# Side-chain replacements in a minibinder against dihydroneopterin aldolase

The target was dihydroneopterin aldolase from *Anaplasma phagocytophilum*.

Target sequence: MVFQLNIEDLVVFMCIGVYNWERIIKQKVYVSINVTYSSEQGGEFLDYDTFSQRIIELLTAKDYLLLEDAISDVISFIVLEHETTLACEVKIYKPVVSFLRDSKSISISAIWNKDR

Starting binder sequence: SRAERVAALHAKFKAKLDSAKAKLKKLADRSAKARKLLKSANELEKVIKGLGDNEEKLVEMRVPVDDLVEQVEILVAAN

Modelled complex:
Amino acid sequence: MVFQLNIEDLVVFMCIGVYNWERIIKQKVYVSINVTYSSEQGGEFLDYDTFSQRIIELLTAKDYLLLEDAISDVISFIVLEHETTLACEVKIYKPVVSFLRDSKSISISAIWNKDR
Amino acid sequence: SRAERVAALHAKFKAKLDSAKAKLKKLADRSAKARKLLKSANELEKVIKGLGDNEEKLVEMRVPVDDLVEQVEILVAAN
């Protein structure tokens, strides 16, 4: 069978951005993940809590300049650790506040497809 | 006025950071996470003071101040 795992708004405190303080202070981001995978004997996804914790650990293990780099690392982890993955989408967004505007969020997403 | 808005931002950030640091100091002897957060709070305080009357940059600091406060609250709740 083909299944979809959806994790919405996983909270991660991580270093992200180019400003000096962004390299020192962890910021709250929200990670949303959709994984399409096949489930046959020995091909199922691990415990959802363990999966989420591994992603949190990956994102907190280093300092990122760009959200694109963080997304690439998450996708690479999912694809390398779970051979049954057919496709995945990862979105990371960060709330921002602007002096000239109401607060907004900045988000980046990427899609990976097997054989694409 | 601009001067009043800047003073209010500094006062608000100081109040939040002082409260967070007080909670962290109670945990610092027994929590490496508390010691790291206390270091981050001190660095954030220095950054904010260094912004002076730069209102645009001070407004942006609301996010990292609130993020630090939330991390402190999570740590306190766990202890």
């Amino acid at each position: 069978m083909v299944f979809q795992l959806n994790i919405e708004d996983l909270v991660v405190f991580m270093c992200i951005g180019v400003y000096n303080w962004e390299r020192i202070i962890k910021q709250k981001v929200y990670v949303s993940i959709n994984v399409t995978y096949s489930s046959e004997q020995g091909g199922e996804f691990l415990d959802y809590d363990t999966f989420s914790q591994r992603i949190i650990e990956l994102l907190t293990a280093k300092d990122y300049l760009l959200l694109e780099d963080a997304i690439s690392d998450v996708i690479s982890f999912i694809v390398l650790e779970h051979e049954t993955t057919l496709a995945c989408e990862v979105k990371i967004y960060k709330p921002v506040v602007s002096f000239l505007r109401d607060s907004k969020s900045i988000s980046i997403s990427a899609i990976w497809n097997k054989d694409r | 006025s601009r001067a009043e808005r800047v003073a209010a931002l500094h006062a608000k950030f100081k109040a939040k950071l002082d409260s967070a640091k007080a909670k962290l100091k109670k945990l610092a002897d027994r929590s490496a996470k508390a010691r790291k957060l206390l270091k981050s709070a001190n660095e954030l305080e220095k950054v904010i003071k260094g912004l002076g009357d730069n209102e645009e940059k001070l407004v942006e600091m609301r996010v990292p101040v609130d993020d630090l406060v939330e991390q402190v609250e999570i740590l306190v709740a766990a202890n």

Every structure and every effect on binding described here was predicted by computation, not measured.

## Helix 2 and the target's I24 and I25

The first design made the replacement S40N in binder helix 2, where the serine only grazed the target's I24 and I25. It scored below the starting design, which remained the running best. The variant could not be placed on the target with confidence, so the reason is uncertain, but an amide may be too bulky or too polar beside these isoleucines.

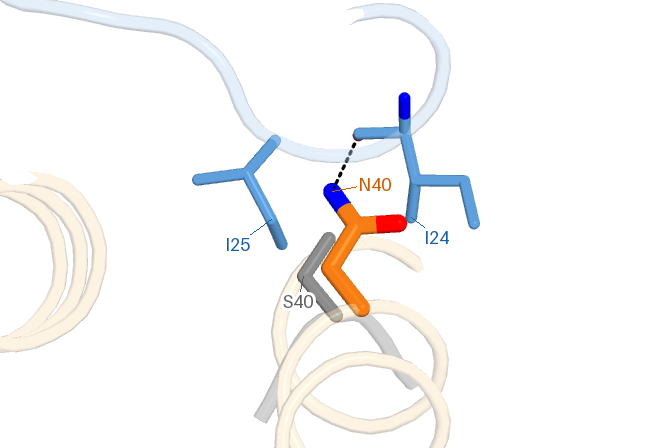
S40N beside target I24 and I25, with the old side chain in gray, the new one in orange and target residues in blue. Here and below, any dashes link polar atoms that lie close in one sampled model; the description keeps to bonds found in a majority of the models.

K33E reversed a charge earlier in helix 2, at a lysine with no consistent contact with the target. This design was predicted to bind better and became the running best, so E33 was carried forward. The glutamate made no lasting contact either, and the interface does not explain the gain. A change in overall charge or helix stability is possible.

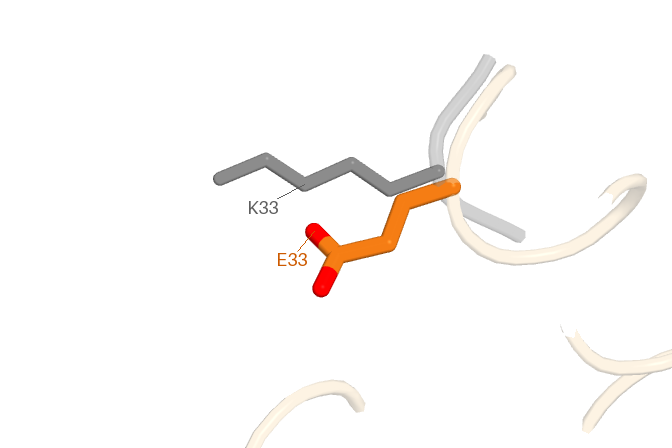
K33E, with no target residue near enough to be drawn.

## Helix 3 against F13, Y19 and K28

In binder helix 3, E70W put an indole in place of a glutamate that lay against target F13 and K28 and formed a salt bridge with the lysine. The design scored far below the running best. No reliable pose emerged. Tryptophan cannot pair with the lysine's charge, and any stacking it might offer F13 apparently did not compensate.

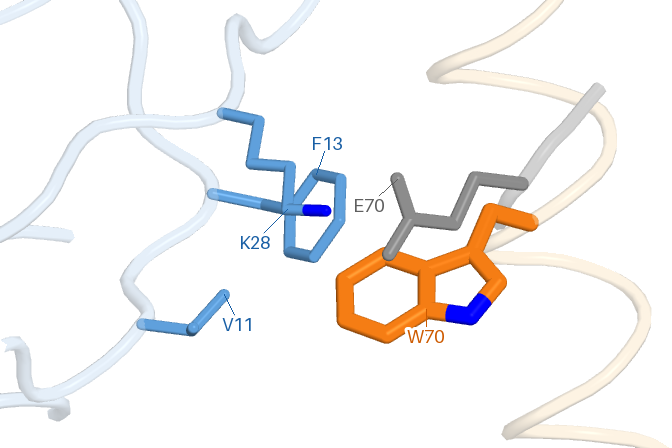
E70W with target V11, F13 and K28.

One turn back along the helix, D67W replaced an aspartate that rested on target Q27 and K28 and hydrogen-bonded to the K28 backbone. Predicted binding was much worse. W67 still touched Q27 and K28, but the hydrogen bond was gone and the binder sat in a different pose. The short carboxylate probably helped to fix the helix against this target strand.

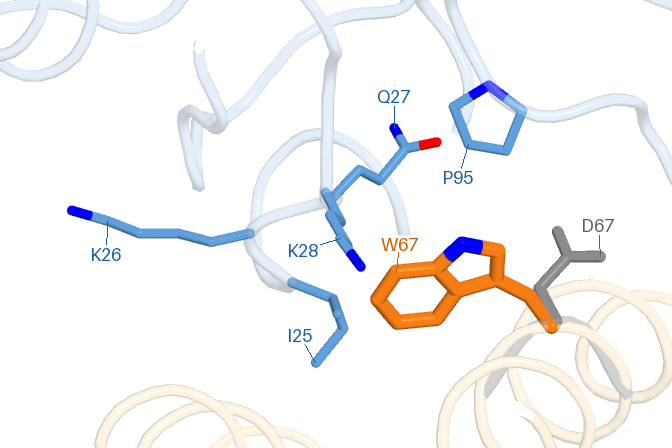
D67W, with the old binder laid onto the new pose, near target I25, K26, Q27, K28 and P95.

Near the start of helix 3, binder K57 donated a hydrogen bond to Y19 in a target loop, and K57F exchanged it for an aromatic ring. This design fell far below the running best. Its placement on the target was uncertain. Phenylalanine can stack with tyrosine, but its side chain has no donor, which suggests that the polar link mattered.

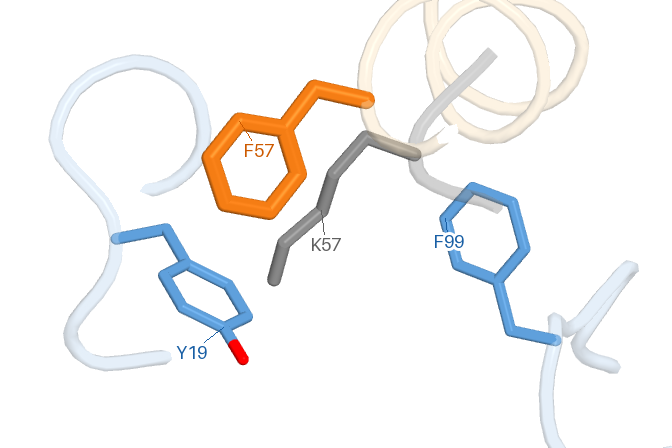
K57F with target Y19 and F99.

K57L put a smaller, aliphatic side chain in place of the same lysine opposite target Y19. It too was predicted to bind far worse, and it gave no dependable pose. With leucine faring as poorly as phenylalanine, loss of the charged amine seemed a likelier cause than the bulk of a ring.

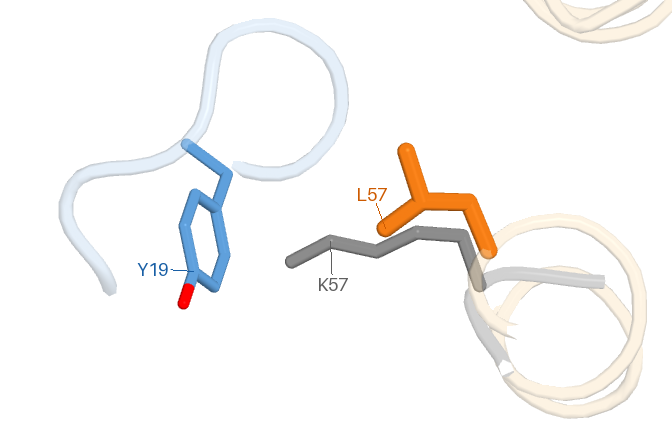
K57L with target Y19.

Toward the other end of helix 3, Q71D shortened and charged a glutamine that leaned on target F13. The result scored far below the running best, and the complex could not be modelled confidently. Aspartate may be too short to cover the ring, and a charge is costly to shield from water beside an aromatic face.

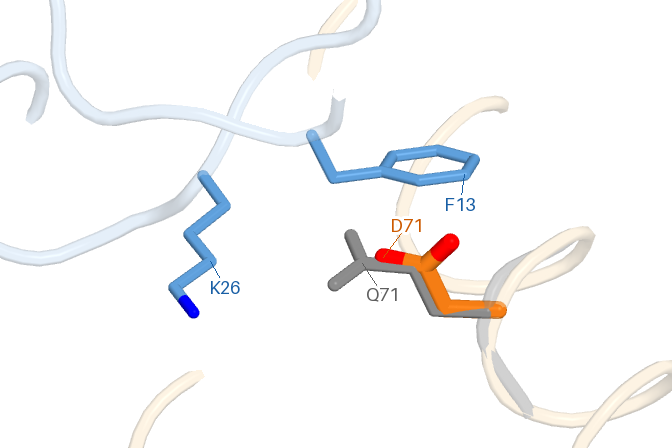
Q71D, with the variant laid onto the earlier design's pose, near target F13 and K26.

D67E added a methylene to the binder aspartate that met target Q27 and K28 and bonded to the K28 backbone. The design was predicted to bind much worse. It had no trustworthy pose. Since the charge was preserved, the position appeared to depend on reach: a backbone partner cannot easily move to accommodate a longer side chain, whether glutamate or tryptophan.

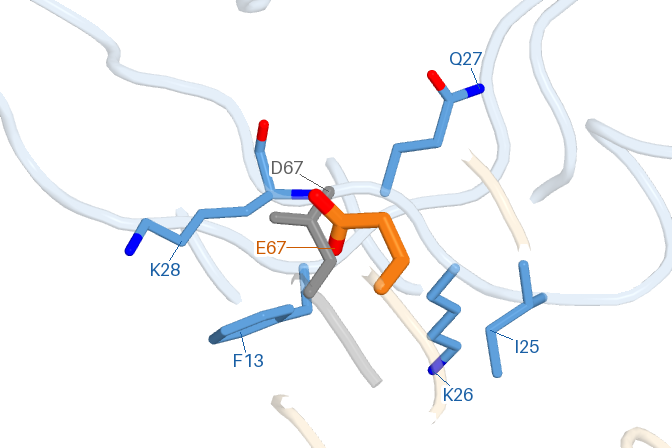
D67E with target F13 and the stretch from I25 to K28.

## The hydrophobic surface of F13, W21, I24 and I25, and a binder loop

Back in helix 2, E43P substituted proline for a glutamate that lay against target I24. It scored far below the running best. P43 still touched I24, so the contacts did not account for the drop. Proline lacks the backbone NH that a helix uses for hydrogen bonding, and it probably strained helix 2.

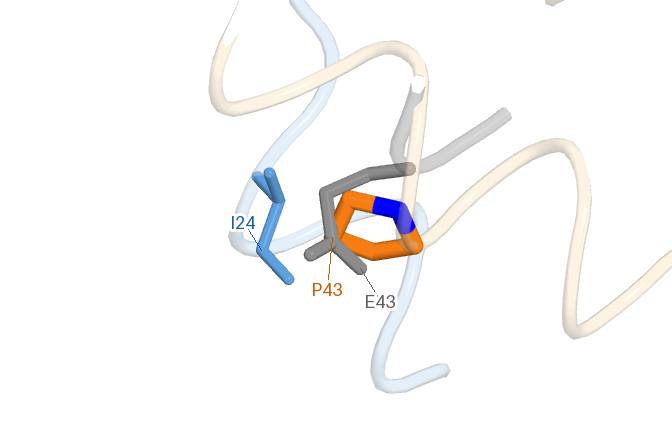
E43P with target I24.

Q71L offered a nonpolar side chain where the binder's glutamine met target F13. Predicted binding was worse, although leucine kept that contact. In the starting design the glutamine had also hydrogen-bonded to the backbone of target K26, a bond not seen in the running best at this stage. Its length and neutral amide together may explain why neither leucine nor aspartate matched it.

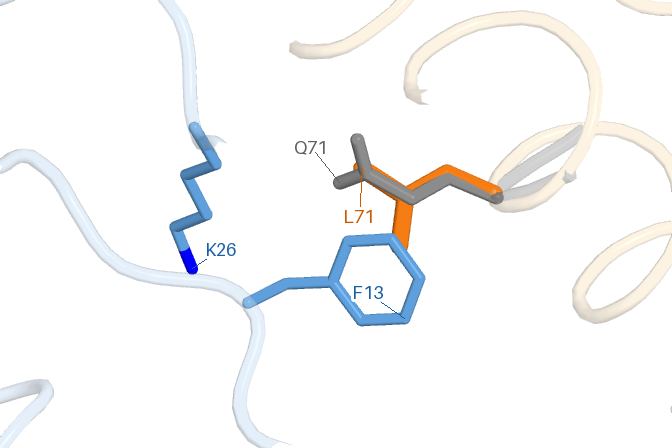
Q71L with target F13 and K26.

N54D turned an amide into an acid in the binder loop before helix 3, at a residue with no regular partner on the target. The design scored about level with the running best and was not kept. D54 likewise made no persistent contact, consistent with a position that contributed little to the interface.

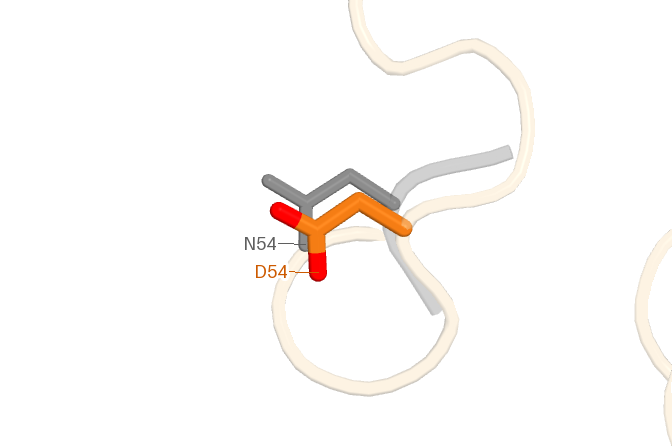
N54D, with no target residue close enough to be shown.

With E43N, the helix 2 glutamate resting on target I24 became a shorter, neutral amide. This variant was predicted to bind far worse. No convincing pose was obtained. Asparagine is a weak helix former and offers little nonpolar surface to an isoleucine, and either property could have contributed.

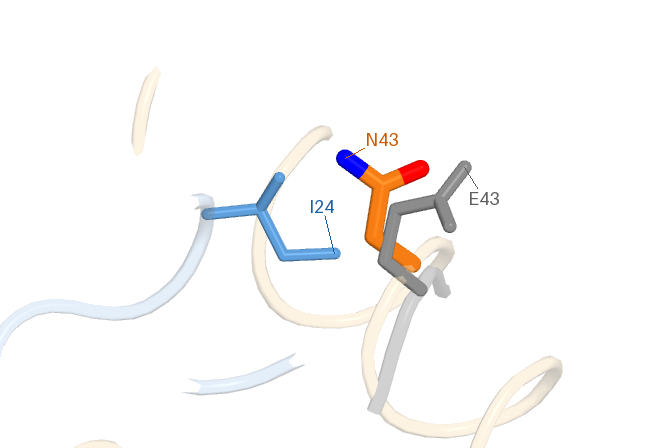
E43N with target I24.

E43V replaced that same glutamate, next to target I24, with a small branched hydrocarbon. It scored above the running best and took its place, carrying K33E/E43V forward. The valine settled against target I25 instead of I24. A compact nonpolar group probably suited this hydrophobic patch better than a carboxylate, without disturbing the backbone as proline would.

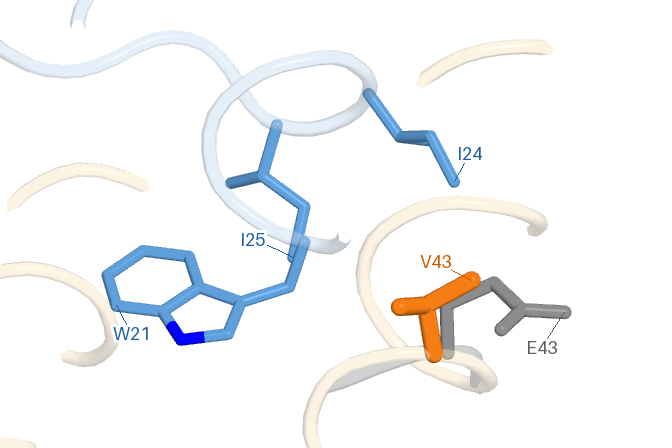
E43V with target W21, I24 and I25.

Next door, binder L44 also sat against target I25, and L44Y enlarged it to a phenol. The design came out far below the new running best. Its binding mode was unresolved, but the long, rigid ring and its hydroxyl may not have fitted the space that leucine filled.

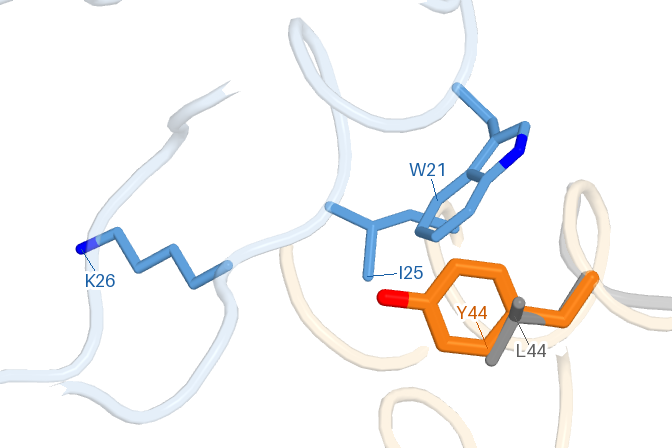
L44Y, with the variant laid onto the earlier design's pose, near target W21, I25 and K26.

V43Q exchanged the valine on target I25 for a longer, polar side chain. It was predicted to bind much worse. Q43 touched I24, as the glutamate had, and binder S40 gained a hydrogen bond to the I24 backbone, while binder K57 lost its bond to target Y19. The binder seemed to have shifted subtly, with the new bond failing to repay what was lost.

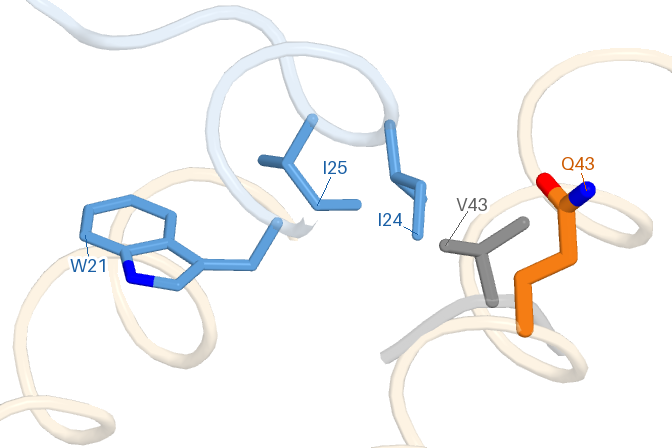
V43Q with target W21, I24 and I25.

V43K placed a long, positively charged side chain where valine met target I25. This also scored far below the running best. K43 lay on I24, and again the bond from binder S40 to the I24 backbone appeared and that from K57 to target Y19 vanished. Binder V47 also lost touch with target W21. Acidic, neutral and basic side chains had all trailed valine, pointing to shape and hydrophobicity more than charge.

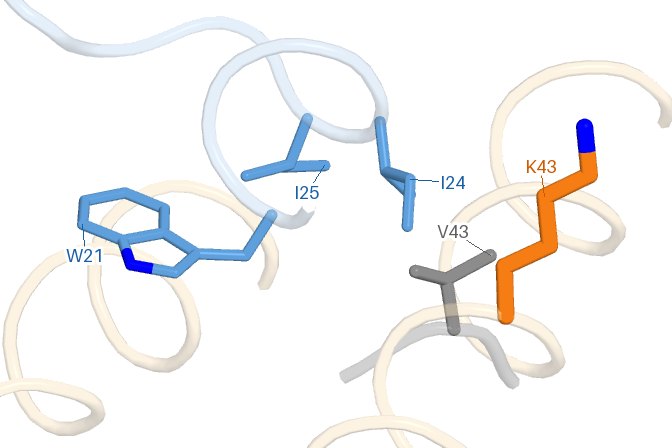
V43K with target W21, I24 and I25.

## Helix 3 along the V97–F99 loop and the K28 strand

R62I put a branched hydrocarbon in place of a helix 3 arginine that just brushed target V97. The design was predicted to bind better, making K33E/E43V/R62I the running best. I62 itself still only skimmed V97, but binder V59 gained a contact with target S98. The benefit may have been indirect, with removal of the long, charged side chain letting the helix sit closer to the loop.

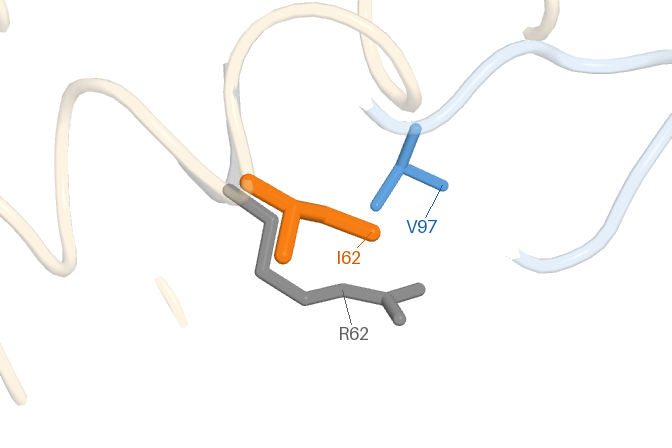
R62I with target V97.

E70V set a small nonpolar residue where the binder's glutamate touched target F13 and paired with K28. It scored far below the running best. Valine kept the F13 contact but lost both the packing and the salt bridge with K28. Taken with E70W, this suggested that the position needed its negative charge, since neither a large nor a small hydrophobe could substitute.

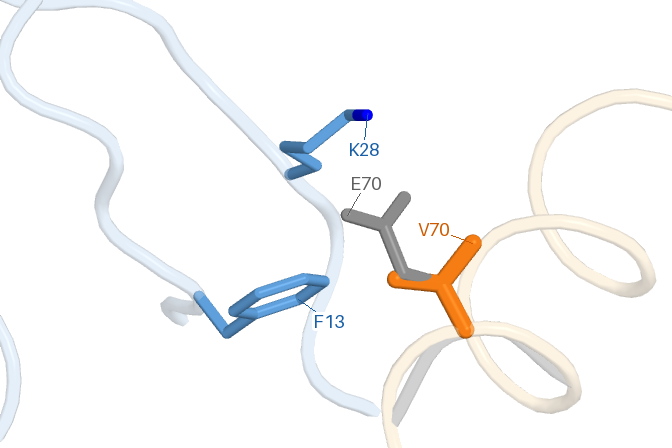
E70V with target F13 and K28.

E56P introduced proline in the first turn of helix 3, where the glutamate lay against target F99. Predicted binding was essentially unchanged, and the running best kept E56. P56 maintained the contact with F99. Unlike a proline within a helix, as at position 43, one in the first turn removes no helical hydrogen bond, which probably explains the tolerance.

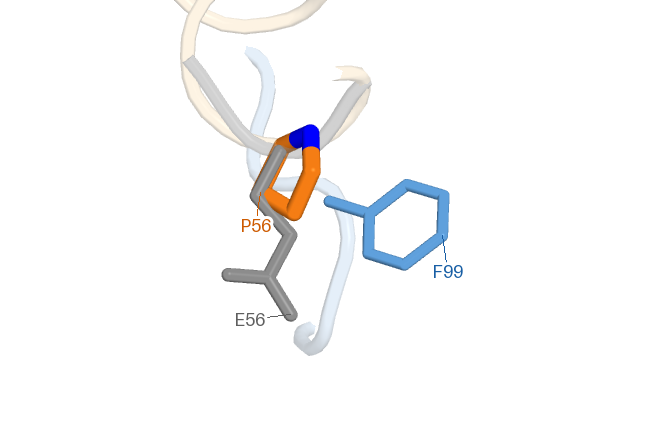
E56P with target F99.

## The whole interface

The best design overall carried K33E/E43V/R62I. It scored far above the starting design, and its interface was predicted with confidence.

Final binder sequence: SRAERVAALHAKFKAKLDSAKAKLKKLADRSAEARKLLKSANVLEKVIKGLGDNEEKLVEMIVPVDDLVEQVEILVAAN

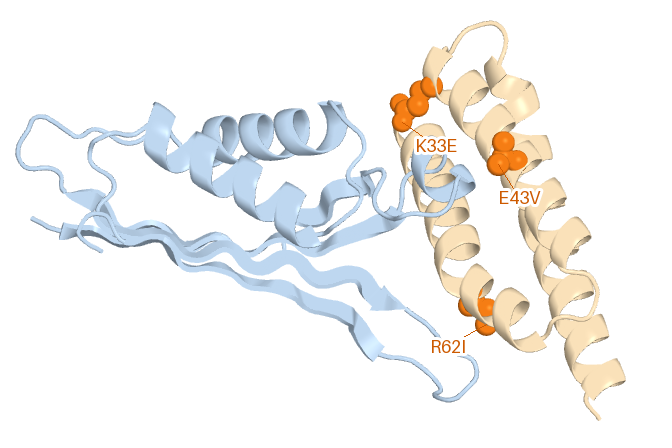
The final complex, with the target in pale blue, the binder in pale orange and the side chains that differ from the start as orange spheres.

The predictions favored a binder that combined close hydrophobic packing with precisely placed polar groups. On helix 2, that meant compact aliphatic side chains, V43 and L44, against target I25. On helix 3, it meant lysine at 57 to bond with target Y19, aspartate at 67 for the K28 backbone, glutamate at 70 for the K28 charge, and glutamine at 71 for F13 and the K26 backbone. At the margin of the interface, isoleucine was preferred to arginine at 62, and outside it, glutamate to lysine at 33.

The rest of the modelled interface placed binder V47, M61 and P64 on target W21, V63 on P95 to V97, V59 on V97 to F99, E55 and E56 on F99, and I74 on F13. Of these binder positions only 56 was varied, so the preferences of the others remain untested.

The predictions argued against trading the polar residues at 57, 67, 70 and 71 for hydrophobic ones, even beside an aromatic target residue. They also disfavored a longer acid at 67, a short acid at 71, the bulkier asparagine at 40 and tyrosine at 44, and proline or polar side chains at 43.